# An antibody Fv against a bacterial HotDog ACOT-type protein

The starting design is an antibody Fv whose heavy chain covers strands and a loop of a bacterial HotDog ACOT-type domain-containing protein, while its light chain rests against a helix. Every structure and binding effect described here is computed, not measured.

Target: MEKVTSNICKTKDIGTYGNLFGGVMLAWVDEAAGIYAMKKTGEKHMVTLRFGEVLFRKPVKVGDIVEFYCGNGKVGNSSFSFDIKAVVDGIDVFSTDCTLVALDSEGRPKTIDQK

Starting design: VH: QVQLQQSDAELVKPGASVKISCKASGYDFAEFIYHWAKQKPEQGLEWIGYIMLILDLIKYNEKFKGKATLTADKSSSTAYMQLNSLTSEDSAVYFCKRGFYKHWGQGTTLTVSS VL: DIQMTQSPASLSVSVGETVTITCRASENIFDVLAWYQQKQGKSPQLLVYAADKLGDGVPSRFSGSGSGTQYSLKINSLQSEDFGSYYCQHLVFPPLTFGGGTRLEIK

Co-folded model of the target and the binder:
Amino acid sequence: MEKVTSNICKTKDIGTYGNLFGGVMLAWVDEAAGIYAMKKTGEKHMVTLRFGEVLFRKPVKVGDIVEFYCGNGKVGNSSFSFDIKAVVDGIDVFSTDCTLVALDSEGRPKTIDQK
Amino acid sequence: QVQLQQSDAELVKPGASVKISCKASGYDFAEFIYHWAKQKPEQGLEWIGYIMLILDLIKYNEKFKGKATLTADKSSSTAYMQLNSLTSEDSAVYFCKRGFYKHWGQGTTLTVSS
Amino acid sequence: DIQMTQSPASLSVSVGETVTITCRASENIFDVLAWYQQKQGKSPQLLVYAADKLGDGVPSRFSGSGSGTQYSLKINSLQSEDFGSYYCQHLVFPPLTFGGGTRLEIK
Repeated sequence: MEKVTSNICKTKDIGTYGNLFGGVMLAWVDEAAGIYAMKKTGEKHMVTLRFGEVLFRKPVKVGDIVEFYCGNGKVGNSSFSFDIKAVVDGIDVFSTDCTLVALDSEGRPKTIDQK
Repeated sequence: QVQLQQSDAELVKPGASVKISCKASGYDFAEFIYHWAKQKPEQGLEWIGYIMLILDLIKYNEKFKGKATLTADKSSSTAYMQLNSLTSEDSAVYFCKRGFYKHWGQGTTLTVSS
Repeated sequence: DIQMTQSPASLSVSVGETVTITCRASENIFDVLAWYQQKQGKSPQLLVYAADKLGDGVPSRFSGSGSGTQYSLKINSLQSEDFGSYYCQHLVFPPLTFGGGTRLEIK
């Protein structure tokens, strides 16, 4: 798996219980997924179709540096599927898998050309 | 030839709702992505969101969540944007666009006044 | 959210001059950037997509360049029909933010 992005958990990012709000984590995950998919496919427009089972494995606190890793990519016809995890201090705190779809300039699903 | 015909200018009172239409002329309406943008004089363009029927995806600019609702009707080849709880800050020209780049509607002027 | 800073806000130039308009993104937008021209009272019209690719029917005096966070639109040898407003937009991740615009006026 390779590192794609990182984010710092800030006071604005926490929820009611003092942990990183799950909605903020998912937004960071979606951004990392988009970046990874664009890099691996060369496609300019990738949209998230689905996330698989979402696992919040450990709480994330203010000041934690959250690093996002992606790997095990598989190219379908117009889709790209892969695994995502988030890591704090070497410990997995979040994991899921996802599928993104490549779009043409008109927003239609297009074939991903493999190299 | 692709055309996007937007509904006529609207004059409405504060607190009302309005539904702006964007009718596509072309077969395969449901294959494309449809974006909406707001333009106030002196403030430039703001992206509101998009709707994509083939994948059942709708995305909003967070600024417009609760203000705007995007829908579409395949049978009439029409995309819609509803704006709720109107204030004078909603007075603007609103554009629809097919795809990411090229095919813009003519714009719909909304005036909110008491 | 990715912020787009466009400059200059306005520019007075003569026909035949060369103009450069710039957009800076607050983070990498991976060349997923469009330039639009807008005449007063009209809809925006595509000039450039994917940072450097000319739209269909757009005169070759227009060109786009840049990468990462820094992008430019260049207009060589301005024509009278080139006066109007210009906007950049990134199309990477929602919100798909526009630059503040550049009003290009005849001197």

Numbering runs sequentially along each chain, without an antibody scheme. CDR-H1 and CDR-H3 hold the target's Ser105–Arg108 loop, CDR-H2 covers its Val47, Val101, Leu103 and Pro109, and the light chain meets its helix around Ile35 and Met38. Each mutant is built on and compared with the reference, the best design so far.

## CDR-H3, the strands and the helix

The first mutant has alanine in place of heavy-chain Gly99, asparagine in place of heavy-chain Tyr101 and leucine in place of light-chain Phe30. Gly99 grazes the target loop, Tyr101 hydrogen-bonds to target His45, and Phe30 lies against target Ile35 and Met38. The predicted loss is large. No reliable pose emerges; removing two aromatic contacts is a plausible cause.

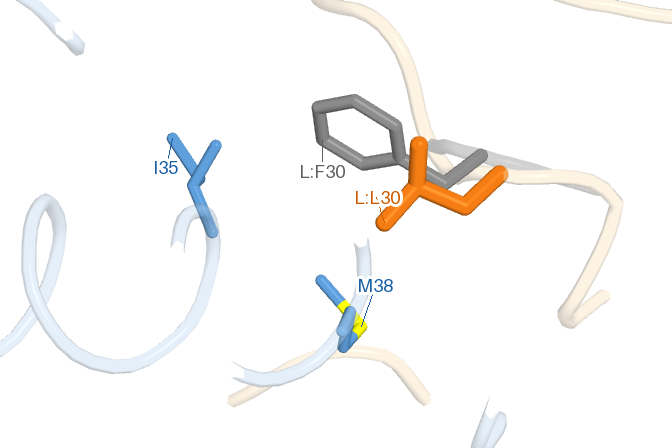
Leucine (orange) in place of light-chain Phe30 (gray), overlaid on the reference pose, with target Ile35 and Met38 (blue). Each close-up shows one of several predicted models, with close polar atoms joined by dashes; a bond that most other predictions lack is treated as absent in the text.

Next come valine in place of heavy-chain Leu55 and serine in place of heavy-chain Leu57, which touch target Val101 and Val47, respectively. The modelled interface deteriorates. Val55 meets target Leu49 instead, Ser57 has no lasting partner, and although heavy-chain Met52 picks up Val47, heavy-chain Ile33 loses its backbone hydrogen bond to target Glu106. Shorter side chains probably cover this hydrophobic patch less well.

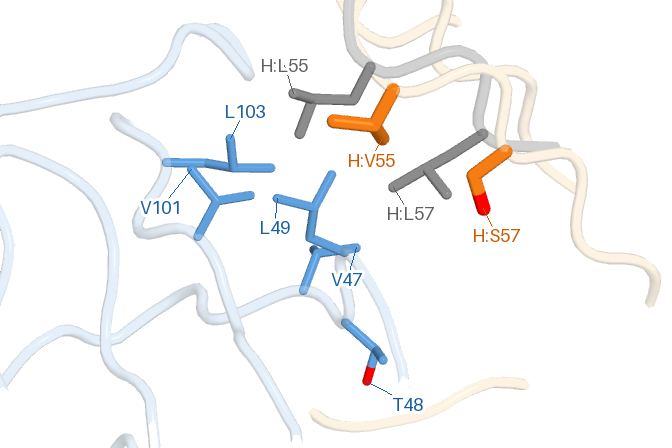
Valine and serine in place of heavy-chain Leu55 and Leu57, with target Val47, Leu49 and Val101.

Phenylalanine in place of heavy-chain Tyr50, which skims target Val47, is paired with leucine in place of light-chain Phe30 on the helix. This mutant underperforms badly in silico. Phe50 settles onto Val47 and heavy-chain Leu55 reaches target Pro109, but Leu30 trades target Ile35 for Lys39, and light-chain Phe93 loses target Met38. The helix may prefer a broad ring, though the missing Tyr50 hydroxyl could also matter.

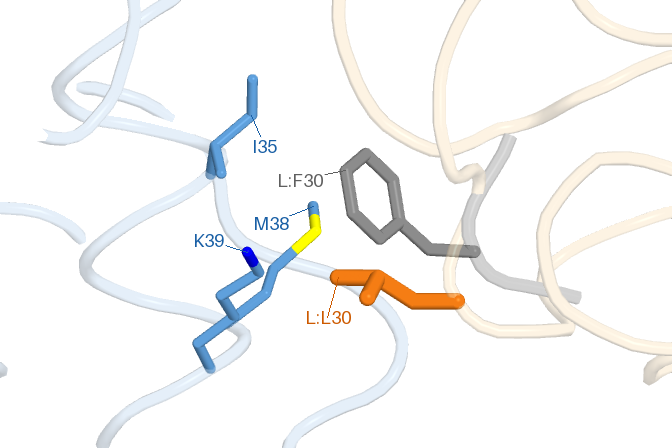
Leucine in place of light-chain Phe30, with target Ile35, Met38 and Lys39.

## CDR-H1, CDR-L1 and their neighbours

Another mutant puts tyrosine in place of heavy-chain Phe32, leucine in place of heavy-chain Met52 and tyrosine in place of light-chain Phe30. On the target, Phe32 touches Glu106 and Arg108, Met52 touches Leu103, and Phe30 the helix. The set is predicted to be beneficial and becomes the reference. All three positions keep their partners, so the contacts do not explain the gain.

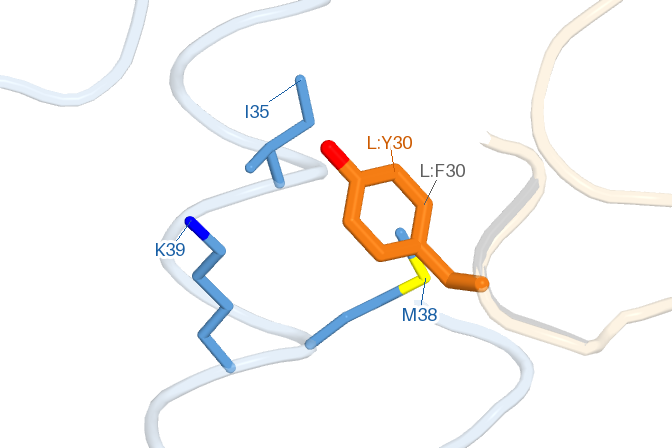
Tyrosine in place of light-chain Phe30, with target Ile35, Met38 and Lys39.

Tryptophan in place of both heavy-chain Glu31 and light-chain Asp31 comes with histidine in place of light-chain Val32. Glu31 rests on target Arg108, while Val32 and, faintly, Asp31 touch target Lys44. These substitutions are expected to hurt severely. The Fv cannot be placed with confidence, perhaps because bulky rings replace two acids beside positive target residues.

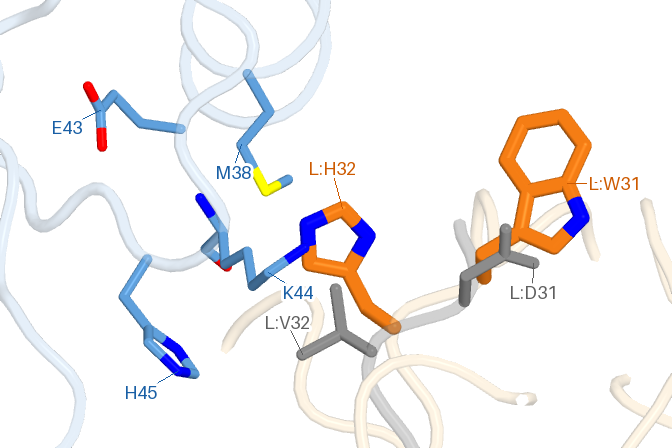
Tryptophan and histidine in place of light-chain Asp31 and Val32, with target Glu43, Lys44 and His45.

In the heavy chain, tryptophan in place of Glu31 returns with aspartate in place of Ile33 and histidine in place of Gly99. All three border the target loop, where Ile33 touches Gly107 and bonds to the Glu106 backbone. The result is a large predicted loss. The pose is uncertain; crowding, or a new acid near Glu106, could be responsible.

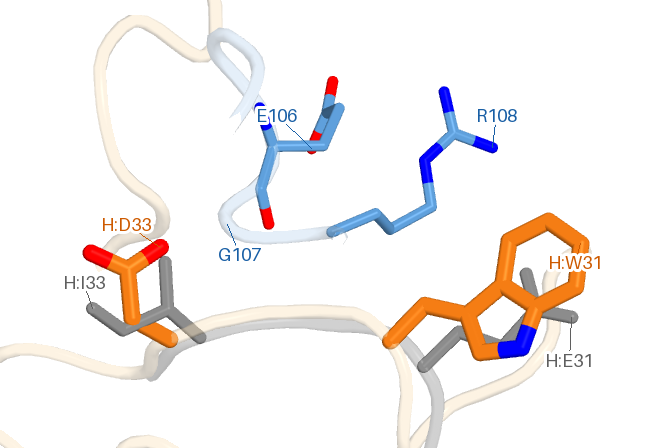
Tryptophan and aspartate in place of heavy-chain Glu31 and Ile33, overlaid on the reference pose with target Glu106, Gly107 and Arg108.

Leucine in place of that same heavy-chain Ile33 is combined with phenylalanine in place of light-chain Leu33 and tyrosine in place of light-chain Leu96, two residues without stable target contacts. The mutant outperforms the reference in silico and replaces it. Heavy-chain Leu33 shifts the backbone hydrogen bond from target Glu106 to Gly107 and reaches target Leu103. Tyr96 brushes target Val47, and heavy-chain Leu55 gains target Pro109. Leucine, branching farther from the backbone, may fit better here, although its effect is not isolated.

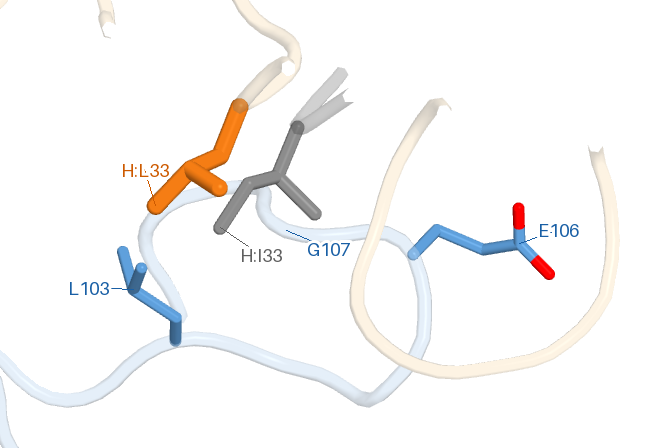
Leucine in place of heavy-chain Ile33, with target Leu103, Glu106 and Gly107.

## CDR-H2 and CDR-H3 across the strands

The next mutant has alanine in place of heavy-chain Asp28, and valine in place of both heavy-chain Ile54 and light-chain Ile29. Only Ile54 consistently touches the target, at Pro109. The combination is predicted to be roughly neutral and is not kept. Val54 still reaches Pro109, suggesting that a slightly smaller hydrophobe suffices.

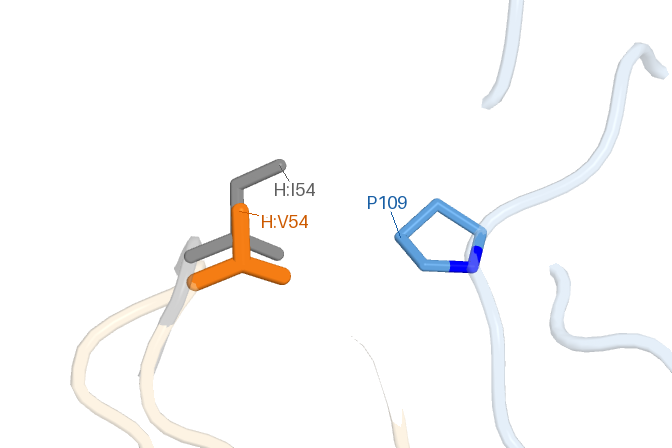
Valine in place of heavy-chain Ile54, with target Pro109.

Lysine in place of heavy-chain Leu57 accompanies glutamate in place of heavy-chain Tyr101 and asparagine in place of light-chain Val92. Leu57 now lies on target Leu49, Tyr101 on target His45 and Ser105, and Val92 on target Met38. The modelled interface deteriorates sharply. No dependable pose remains, possibly because charged and polar groups are costly to bury at these sites.

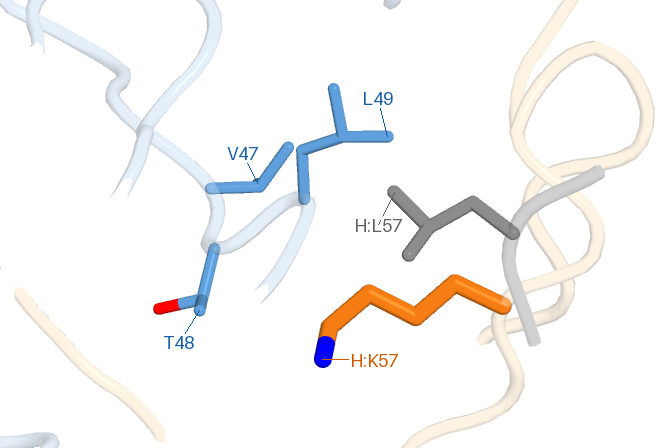
Lysine in place of heavy-chain Leu57, with target Val47, Thr48 and Leu49.

A heavy-chain mutant carries histidine in place of Tyr32, methionine in place of Leu52 and leucine in place of Phe100. Tyr32 touches target Glu106 and Arg108, and Leu52 target Leu103; Phe100 spans target His45, Leu103, Ser105 and Gly107. This is predicted to be strongly deleterious. Its placement is unresolved. Since the starting design accommodates methionine, suspicion falls on the other two substitutions.

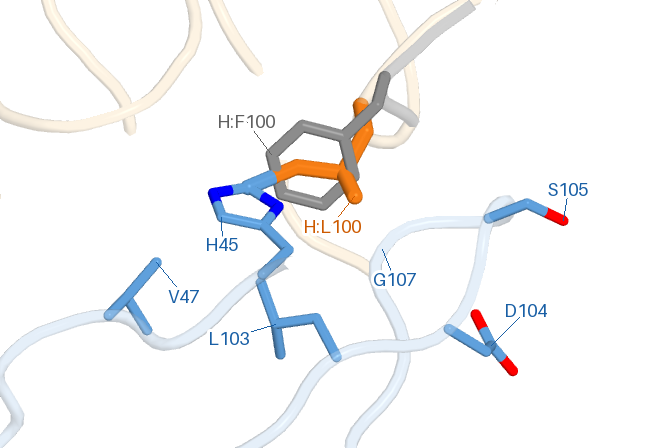
Leucine in place of heavy-chain Phe100, with target His45, Leu103, Ser105 and Gly107.

Leucine in place of heavy-chain Phe100 appears again, with aspartate in place of heavy-chain Leu57, the partner of target Leu49. A large predicted loss follows, again without a trustworthy pose. The repetition suggests that the flat ring matters, but a carboxylate on the hydrophobic strands could be damaging by itself.

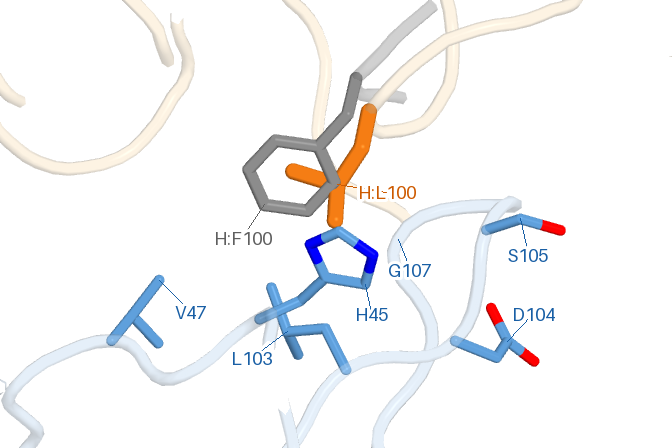
Leucine in place of heavy-chain Phe100, near target His45, Val47 and Leu103.

Elsewhere in the heavy chain come threonine in place of Tyr50, alanine in place of Leu52 and glycine in place of Arg98. The first two lean on target Val47 and Leu103, and Arg98 forms a salt bridge with target Glu106. The mutant underperforms by a wide margin in silico. No convincing complex is found, plausibly because packing and charge pairing disappear together.

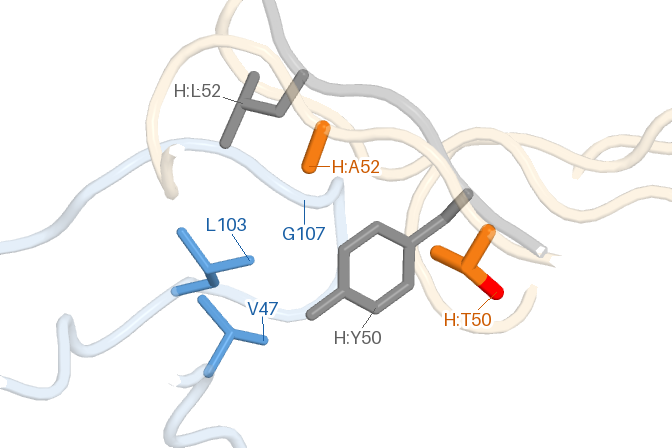
Threonine and alanine in place of heavy-chain Tyr50 and Leu52, overlaid on the reference pose with target Val47, Leu103 and Gly107.

## In and around the contact loops

Methionine in place of heavy-chain Tyr34 and leucine in place of light-chain Pro94 alter positions with no persistent target contact. The modelled interface improves, and both enter the reference. Neither new residue engages the target, but heavy-chain Lys59 gains a hydrogen bond to the backbone of target Thr48, while heavy-chain His103 loses one to target Glu106. The effect is presumably indirect, perhaps through loop positioning.

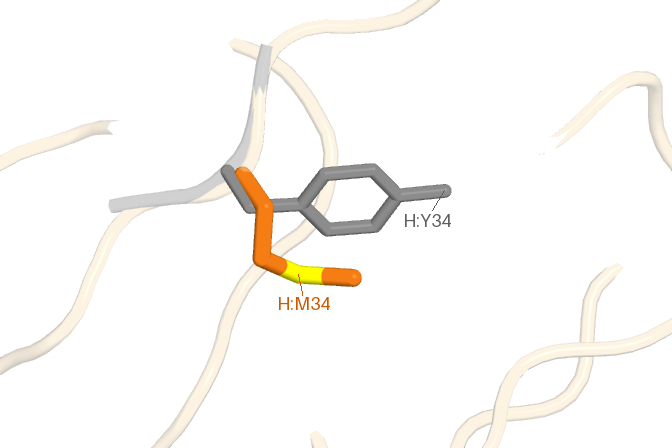
Methionine in place of heavy-chain Tyr34, with no target residue near enough to draw.

Glutamine in place of heavy-chain Phe100 joins methionine in place of light-chain Val32 and asparagine in place of light-chain Phe93. On the target, Phe100 bridges strands and loop, Val32 touches Lys44, and Phe93 covers Glu31, Gly34, Ile35 and Met38. Together they are expected to hurt greatly. The pose becomes unreliable, probably because small amides cannot replace two broad nonpolar faces.

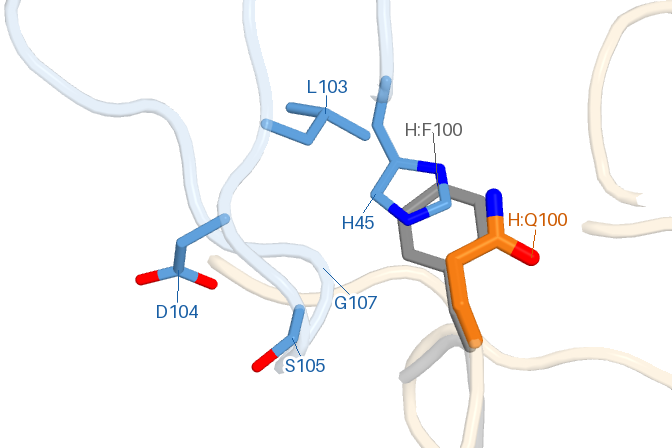
Glutamine in place of heavy-chain Phe100, overlaid on the reference pose with target His45, Leu103 and Ser105.

Another heavy-chain mutant has leucine in place of Arg98, the salt-bridge partner of target Glu106, and aspartate in place of Gly99, which skims target Ser105 to Gly107. The pair is predicted to be highly deleterious. No settled pose is found; removing a positive charge and adding a negative one likely repels Glu106.

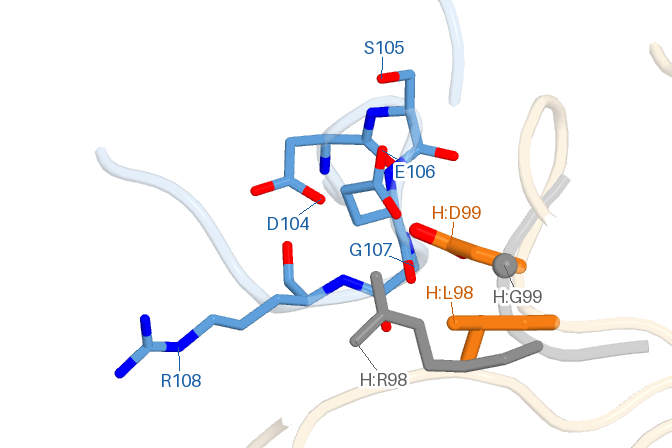
Leucine and aspartate in place of heavy-chain Arg98 and Gly99, overlaid on the reference pose with target Asp104 to Arg108.

## The whole interface

The best design carries heavy-chain Tyr32, Leu33, Met34 and Leu52 with light-chain Tyr30, Phe33, Leu94 and Tyr96. It far outperforms the start in silico, and its interface is confidently modelled.

Final design: VH: QVQLQQSDAELVKPGASVKISCKASGYDFAEYLMHWAKQKPEQGLEWIGYILLILDLIKYNEKFKGKATLTADKSSSTAYMQLNSLTSEDSAVYFCKRGFYKHWGQGTTLTVSS VL: DIQMTQSPASLSVSVGETVTITCRASENIYDVFAWYQQKQGKSPQLLVYAADKLGDGVPSRFSGSGSGTQYSLKINSLQSEDFGSYYCQHLVFLPYTFGGGTRLEIK

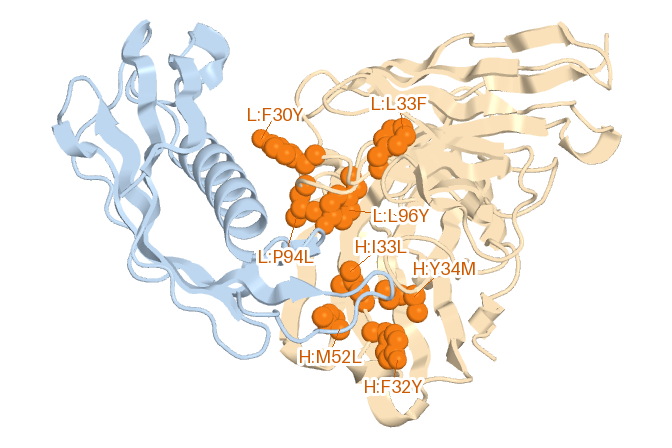
The final complex, with the target pale blue, the binder pale orange and side chains changed from the start as orange spheres.

At the target loop and nearby His45, the predictions favor heavy-chain Arg98 opposite target Glu106, aromatic rings at heavy-chain 32, 100 and 101, and glycine at heavy-chain 99. Heavy-chain Leu33 bonds to the target Gly107 backbone, and heavy-chain Glu31 pairs with target Arg108.

Over target Val47, Val101, Leu103 and Pro109, they favor heavy-chain Tyr50 and aliphatic residues at heavy-chain 52, 54, 55 and 57, with heavy-chain Lys59 reaching the target Thr48 backbone. On the helix, they favor aromatics at light-chain 30 and 93 beside a nonpolar light-chain Val92.

They disfavor replacing these rings with smaller side chains, putting charges on the hydrophobic patch, adding acids near target Glu106, and adding bulk beside target Lys44 or Arg108. Because every mutant combines substitutions, each single-position preference remains an inference.